User: The target is a DUF1659 domain-containing protein from Veillonella.

Target sequence: MADATVKEVVKIQIRLDLGDKKVKSINIGNVNPELGNADFEEVGQVMANLCAYPYKDVVRVETTTMTPQA

Starting antibody Fv, numbered sequentially along each chain: VH: QVQLVQSGAEVKKPGSSVKVSCKASGYTFTRFDMHWVRQAPGQGLEWMGEIFPRDGATDYNQRFKGRVTITADESTSTAYMELSSLRSEDTAVYYCARDYSLEIWALGIWGQGTLVTVSS VL: DIVMTQTPLSLSVTPGQPASISCRSSQSLLAIGGTLFLHWYLQKPGQSPQLLIYEASNRASGVPDRFSGSGSGTDFTLKISRVEAEDVGVYYCMQNLISPLTFGQGTKLEIK

Here is the predicted structure of the unmutated complex.
Amino acid sequence: MADATVKEVVKIQIRLDLGDKKVKSINIGNVNPELGNADFEEVGQVMANLCAYPYKDVVRVETTTMTPQA
Amino acid sequence: QVQLVQSGAEVKKPGSSVKVSCKASGYTFTRFDMHWVRQAPGQGLEWMGEIFPRDGATDYNQRFKGRVTITADESTSTAYMELSSLRSEDTAVYYCARDYSLEIWALGIWGQGTLVTVSS
Amino acid sequence: DIVMTQTPLSLSVTPGQPASISCRSSQSLLAIGGTLFLHWYLQKPGQSPQLLIYEASNRASGVPDRFSGSGSGTDFTLKISRVEAEDVGVYYCMQNLISPLTFGQGTKLEIK
Repeated sequence: MADATVKEVVKIQIRLDLGDKKVKSINIGNVNPELGNADFEEVGQVMANLCAYPYKDVVRVETTTMTPQA
Repeated sequence: QVQLVQSGAEVKKPGSSVKVSCKASGYTFTRFDMHWVRQAPGQGLEWMGEIFPRDGATDYNQRFKGRVTITADESTSTAYMELSSLRSEDTAVYYCARDYSLEIWALGIWGQGTLVTVSS
Repeated sequence: DIVMTQTPLSLSVTPGQPASISCRSSQSLLAIGGTLFLHWYLQKPGQSPQLLIYEASNRASGVPDRFSGSGSGTDFTLKISRVEAEDVGVYYCMQNLISPLTFGQGTKLEIK
């Protein structure tokens, strides 16, 4: 049986702080899996500056899909 | 089986509040965001906001000027949307909706809708 | 807020014929990583909306392959290769790149 096809997707969501547990969310997908937390925080800070809201955090979602060969 | 079941229809007077519930089943409640979307009769869809059950953060459509409060009860796997200071133009069907999957954040799972009628 | 504009707002189609619906956004929906945060929904009469196409071109589970999505940036298209009676309803595009999430005005598809 041939090896399964593996697909890796990393998506991040930037959250800007509106105070009192309220946020504004901005989605970013298909980022380089080799990037570290500091890189994502830098992207978050840039996005916060562009939107004129304080940066809060970034959510990172990693998905690995294994597709069996037919 | 993933399912979102909403509370029943409501008739309200202007100036009051309504709280609609959305009970989730078939998945781990705290792993997915929950959204609220409404639809006035004969009109399009309007996003009201979402809650991130992981940490309780909320993201609200500013159009509602603080009238919307979205909460979640992890112990009952139930999300709530409360709309205060009701007006006749708030008459609509209110839907809860969940992300399609952990990596696909389109609104993929929808409740059956709750009609809220605001009239004198 | 990102404004989503659909054309046409109403569409009458003979069964078996193709249909095409356009959605334009006021800002690019292409994220830094290449993901397109544009999705298509169908609301059949009396029903909740259902997801048809996510991220511009991917069919949701159970959606027939006569539905296809395309486009990038600010211009997106939903196509139905052969319209069937069950396709009647209102079609919406939606963006979730930047909150608030926003929908197009809807395109009502009818059978003539």

Advisor: All structures and binding effects discussed here are computed predictions; none come from measurements.

User: How would you describe the impact of heavy-chain Asp59→Phe + light-chain Ile32→Ser + light-chain Glu55→Asp on binding?

Advisor: Negative, most likely, so the starting design remains the current lead. In it, heavy-chain Asp59 hydrogen-bonds to target Ser25, light-chain Ile32 rests against target Ile28, and light-chain Glu55 forms a salt bridge with target Lys11. The changes could disturb all of these, but the candidate has no reliable modelled pose, and the blame cannot be divided.

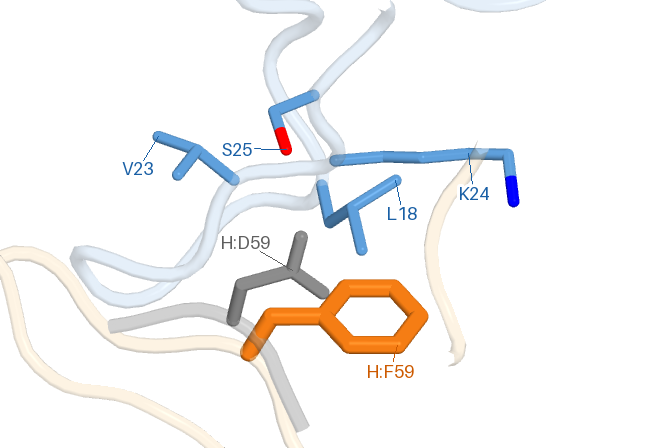
Heavy-chain Asp59→Phe, with the old side chain in gray, the new one in orange, and target Leu18, Val23, Lys24 and Ser25 in blue. The close-ups each come from a single predicted structure, whose polar contacts are dashed; the discussion ignores those that don't recur across predictions.

User: Is the light-chain Ala31→Tyr + Phe37→Met + Ile98→Glu variant worth pursuing?

Advisor: Yes, it is predicted to bind better and becomes the current lead. Light-chain Ala31 touches only target Ile28, whereas the tyrosine also reaches target Ile26 and Met47, spanning hydrophobic residues from a strand and a helix. Light-chain Met37 keeps target Asn27 and Ile28 but gives up Gly29, and light-chain Glu98 still lies against target Ile26. Nearby, light-chain Ile32 gains target Val43, while light-chain Thr35 loses its hydrogen bond to target Asn30. The tyrosine's reach plausibly helps, though this candidate does not isolate it.

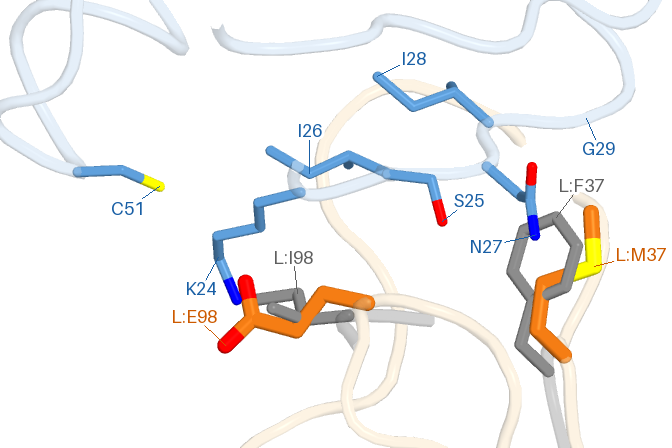
Light-chain Phe37→Met + Ile98→Glu beside target Ile26, Asn27, Ile28 and Gly29.

User: I'm thinking about heavy-chain Trp105→Phe + light-chain Tyr31→Ala + light-chain Met37→Phe. Worth it?

Advisor: Probably not; binding is predicted to fall sharply. Heavy-chain Trp105 covers target Lys11, Ile12, Gln13, Asn27 and Val61, and the smaller ring retains only Asn27 and Val61. Light-chain Ala31 merely grazes the target, while light-chain Phe37 keeps the methionine's partners. Shrinking aromatic side chains in both chains probably leaves too much surface uncovered, despite new hydrogen bonds to target Gly29 and Asn30.

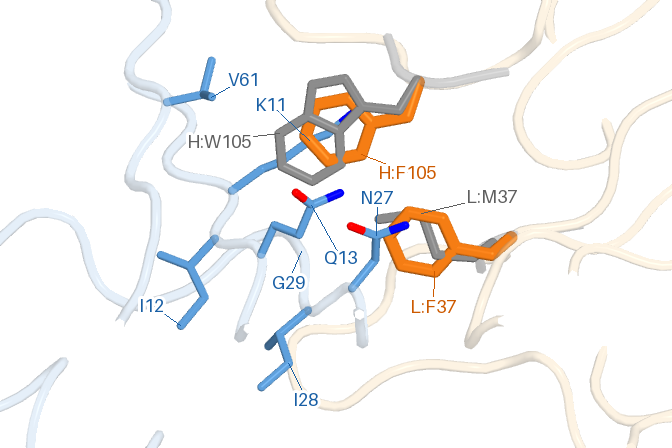
Heavy-chain Trp105→Phe + light-chain Met37→Phe with target Lys11, Gln13, Asn27, Ile28 and Val61.

User: In the model, does heavy-chain Thr58→Ile + light-chain Met37→Phe + light-chain Glu98→Ile tighten or loosen the complex?

Advisor: It loosens the modelled complex. Each changed residue keeps its partners, including the backbone hydrogen bonds from heavy-chain position 58 to target Lys21 and Val23. The losses appear elsewhere: heavy-chain Phe52 leaves target Val23, and light-chain Tyr31 leaves target Ile26. The cost may therefore come indirectly, through shifted packing.

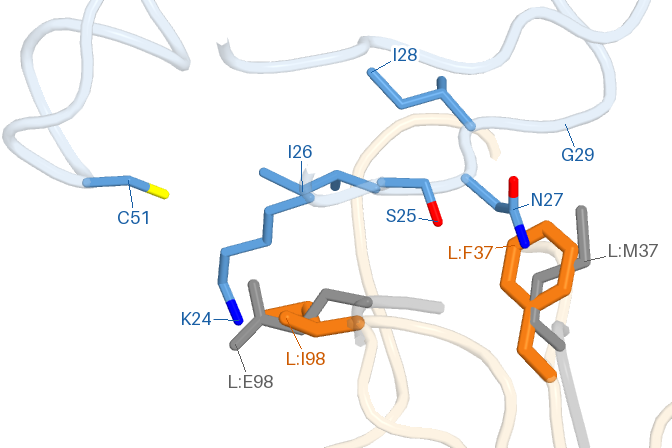
Light-chain Met37→Phe + Glu98→Ile along target Lys24 through Gly29.

User: What impact would heavy-chain Leu102→Thr + light-chain Tyr31→Lys have on binding?

Advisor: Strongly negative, most likely. In the current lead, heavy-chain Leu102 only brushes target Val61, while light-chain Tyr31 lies across target Ile26, Ile28 and Met47. A charged lysine would seem poorly suited to that greasy patch. However, the candidate cannot be placed with confidence, and the threonine may contribute too.

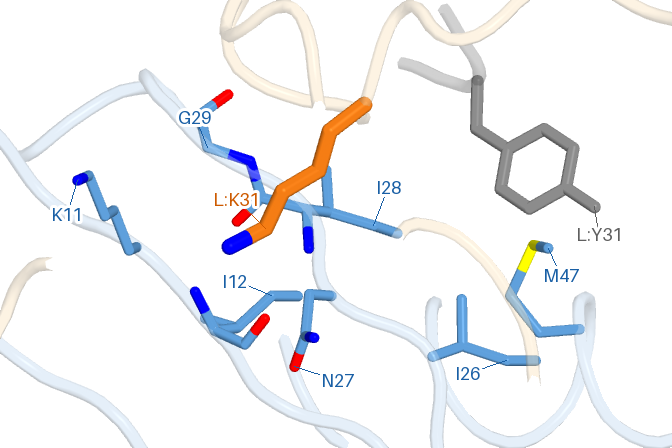
Light-chain Tyr31→Lys laid onto the earlier design's pose, near target Ile26, Ile28 and Met47.

User: Is heavy-chain Arg54→Ile worth pursuing?

Advisor: No, it is predicted to bind worse. Heavy-chain Arg54 sits close to target Arg15, so removing a positive charge might be expected to relieve repulsion. Yet the isoleucine finds no lasting contact, and light-chain Ile32 loses target Ile28 and Val43. The local contacts do not explain the decline.

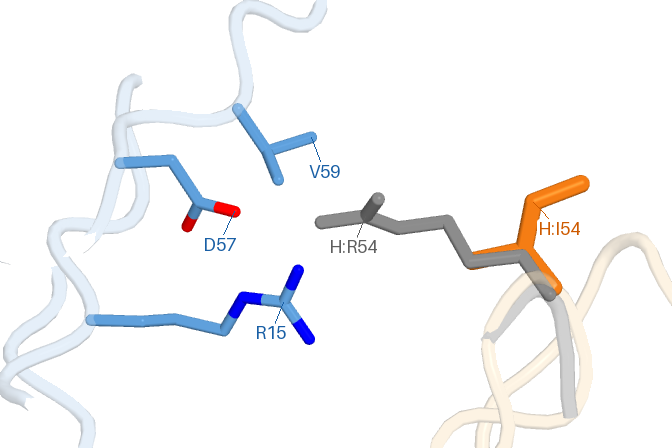
Heavy-chain Arg54→Ile near target Arg15, Asp57 and Val59.

User: I'm considering heavy-chain Asp99→Asn + light-chain Tyr31→Ala + light-chain Met37→Tyr. Worth it?

Advisor: Probably not; a large drop in binding is predicted. Heavy-chain position 99 has no steady target contact either way. Light-chain Tyr37 stays against target Asn27 and trades packing for a hydrogen bond to the backbone of target Ile28. Meanwhile, light-chain Ala31 cannot reach target Ile26 or Met47, and light-chain Ile32 loses target Val43. Uncovering that hydrophobic patch is again a plausible cause.

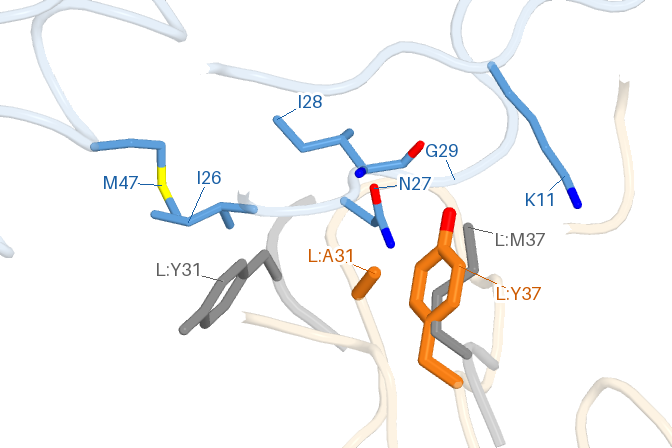
Light-chain Tyr31→Ala + Met37→Tyr with target Ile26, Asn27, Ile28 and Met47.

User: Does heavy-chain Glu103→Asp + heavy-chain Trp105→Gln + light-chain Gly34→Ser tighten or loosen the complex?

Advisor: It loosens the modelled complex greatly, leaving no trustworthy pose. In the current lead, the backbone of heavy-chain Glu103 hydrogen-bonds to target Lys11, and light-chain Gly34 pairs backbones with target Gly29. Losing the broad ring of heavy-chain Trp105 is a natural suspect, but this combination cannot single it out.

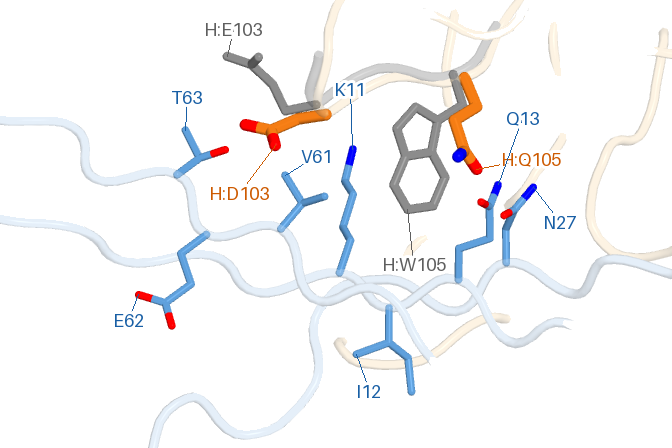
Heavy-chain Glu103→Asp + Trp105→Gln laid onto the earlier design's pose, with target Lys11, Gln13, Asn27, Val61 and Thr63.

User: How would you describe the impact of light-chain Ile32→Phe + Glu98→Ile?

Advisor: Negligible, most likely, so the current lead stays. Light-chain Phe32 keeps target Ile28 and Val43 and adds Met47. Light-chain position 98 still touches target Ile26, but light-chain Tyr31 no longer does. The gain and loss may offset each other.

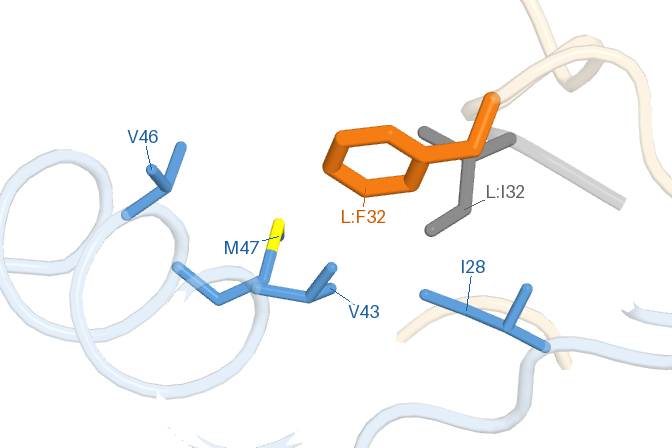
Light-chain Ile32→Phe with target Ile28, Val43, Val46 and Met47.

User: Is light-chain Ile32→Phe worth pursuing alone?

Advisor: Not on this lead; predicted binding is about the same. The ring meets target Ile28 and Val43, just as the isoleucine does, so its extra bulk finds no new partner.

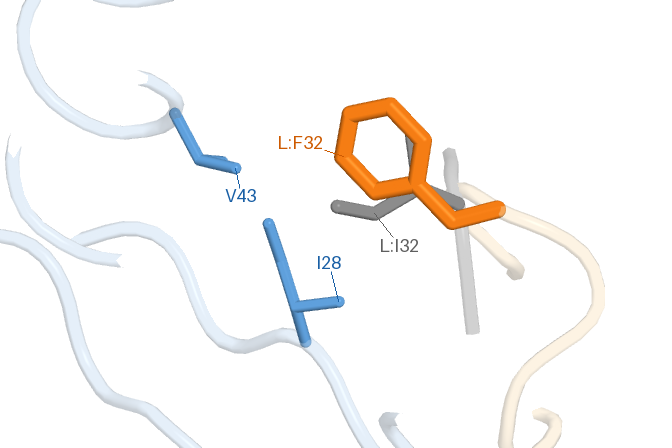
Light-chain Ile32→Phe beside target Ile28 and Val43.

User: I'm thinking about heavy-chain Trp105→Gln by itself. Worth it?

Advisor: Probably not; binding is predicted to fall steeply, and no dependable pose emerges. This time the loss belongs to one change. The tryptophan lies across several target strands, from Lys11, Ile12 and Gln13 to Asn27 and Val61. A smaller, flexible, polar glutamine presumably cannot replace that flat surface.

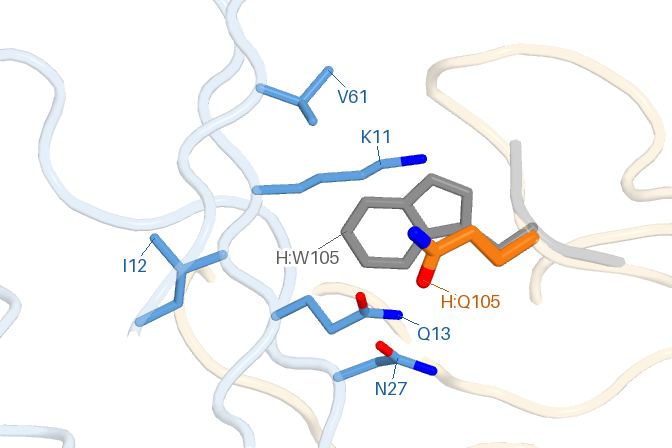
Heavy-chain Trp105→Gln laid onto the earlier design's pose, with target Lys11, Ile12, Gln13, Asn27 and Val61.

User: Does heavy-chain Glu103→Gln + light-chain Gly34→Leu tighten or loosen the complex?

Advisor: It loosens the modelled complex by a wide margin. Heavy-chain Gln103 preserves the backbone hydrogen bond to target Lys11 and adds contact with target Val61. Light-chain Leu34 touches target Asn30 but loses the glycine's backbone bond to target Gly29. Glycine may permit a loop shape that leucine resists, although removing the heavy-chain negative charge could also matter.

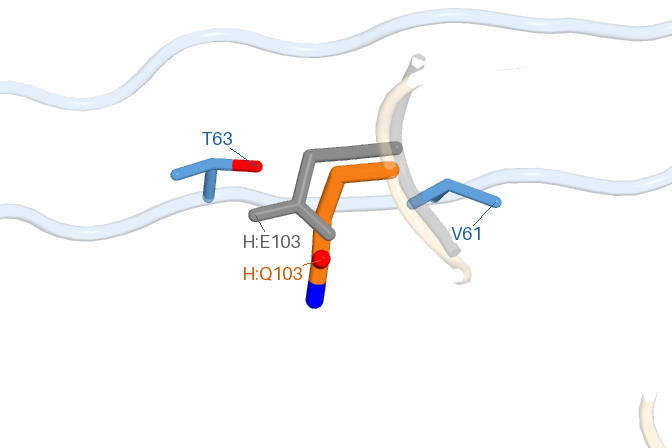
Heavy-chain Glu103→Gln near target Val61 and Thr63.

User: What impact would light-chain Thr35→Ser + Leu97→Thr have?

Advisor: Positive, most likely, and this candidate becomes the current lead. Where light-chain Thr35 simply rests against target Gly29, the serine forms a backbone-to-backbone hydrogen bond with it. Light-chain Thr97 keeps the backbone bond to target Asn27. Elsewhere, heavy-chain Ala57 gains target Val23, and light-chain Glu98 moves from target Ile26 to Lys24, a more suitable neighbour for an acid. The smaller side chains may let the loops settle better, but neither can be credited alone.

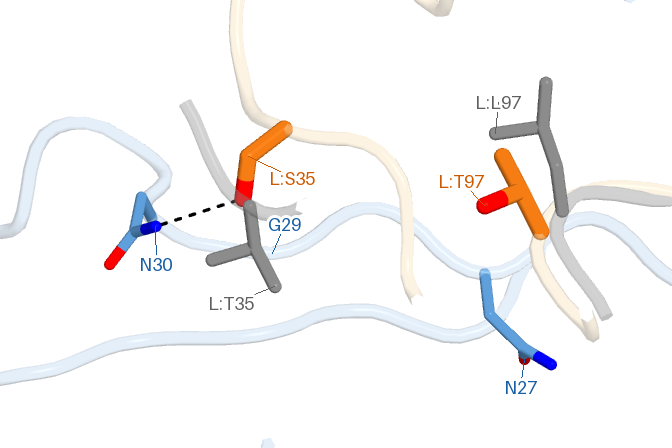
Light-chain Thr35→Ser + Leu97→Thr with target Asn27, Gly29 and Asn30.

User: Is heavy-chain Glu103→Leu + light-chain Leu29→Trp worth pursuing?

Advisor: No, it is predicted to bind far worse. Heavy-chain Leu103 keeps the backbone bond to target Lys11 and extends its packing from target Val61 to Val9, Lys11 and Thr63. However, heavy-chain Phe52 loses target Arg15 and Val23. Light-chain position 29 makes no stable target contact before or after. The bulky tryptophan might distort its loop, or the glutamate's charge might be missed; either way, more local contact does not guarantee improvement.

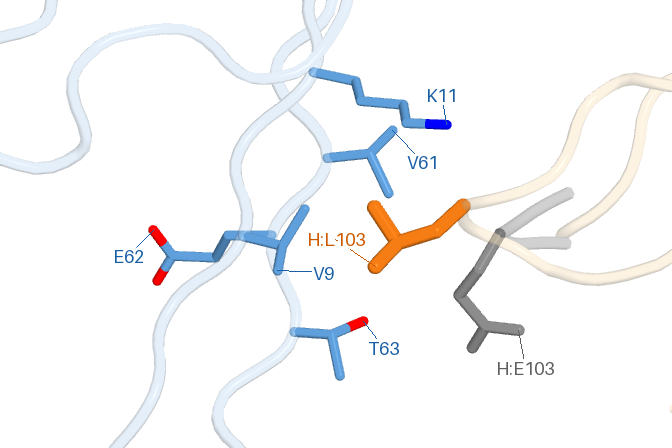
Heavy-chain Glu103→Leu among target Val9, Lys11, Val61 and Thr63.

User: I'm thinking about light-chain Ile32→Phe on the current lead. Worth it?

Advisor: Probably, yes. A gain in binding is predicted, and the change is kept. In this lead, light-chain Ile32 touches only target Val43, whereas the phenylalanine reaches target Ile28, Val43, Val46 and Met47, although heavy-chain Ala57 loses target Val23. The same change is neutral without light-chain Ser35 + Thr97, which suggests that those changes position the loop so the ring can fit between strand and helix.

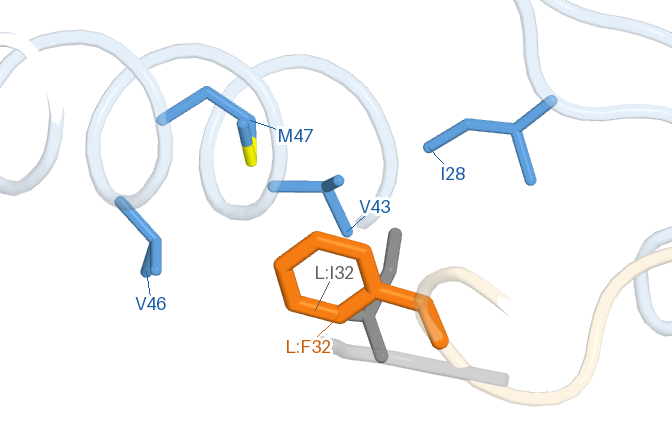
Light-chain Ile32→Phe beside target Ile28, Val43, Val46 and Met47.

User: Which design is best overall?

Advisor: The one carrying light-chain Ala31→Tyr + Ile32→Phe + Thr35→Ser + Phe37→Met + Leu97→Thr + Ile98→Glu, with the heavy chain unchanged. It is predicted to bind far better than the start, with moderate confidence in the modelled interface.

Its sequence: VH: QVQLVQSGAEVKKPGSSVKVSCKASGYTFTRFDMHWVRQAPGQGLEWMGEIFPRDGATDYNQRFKGRVTITADESTSTAYMELSSLRSEDTAVYYCARDYSLEIWALGIWGQGTLVTVSS VL: DIVMTQTPLSLSVTPGQPASISCRSSQSLLYFGGSLMLHWYLQKPGQSPQLLIYEASNRASGVPDRFSGSGSGTDFTLKISRVEAEDVGVYYCMQNTESPLTFGQGTKLEIK

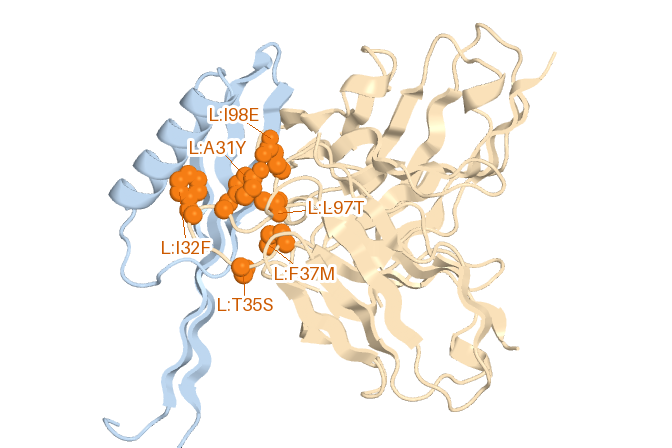
The whole final complex, with the target in pale blue, the binder in pale orange, and side chains that differ from the start as orange spheres.

User: What does this target want from a binder?

Advisor: The predictions favor large aromatic side chains at two sites. One is heavy-chain Trp105, lying across the target's strands. The other is light-chain Tyr31 and Phe32, covering target Ile26, Ile28, Val43, Val46 and Met47, with the phenylalanine helping only once light-chain Ser35 + Thr97 are present.

Backbone pairing supports them: heavy-chain Thr58 with target Lys21 and Val23, and light-chain Ser99, Thr97 and Ser35 with target Ser25, Asn27 and Gly29, respectively. Acids meet the target's positive charges, with heavy-chain Asp55 at target Arg15, light-chain Glu55 at target Lys11 and light-chain Glu98 at target Lys24, though no candidate isolates these salt bridges.

The predictions argue most directly against replacing heavy-chain Trp105 with glutamine or heavy-chain Arg54 with isoleucine. Combined changes also caution against a small or charged residue at light-chain 31, and against replacing light-chain Gly34 or heavy-chain Glu103.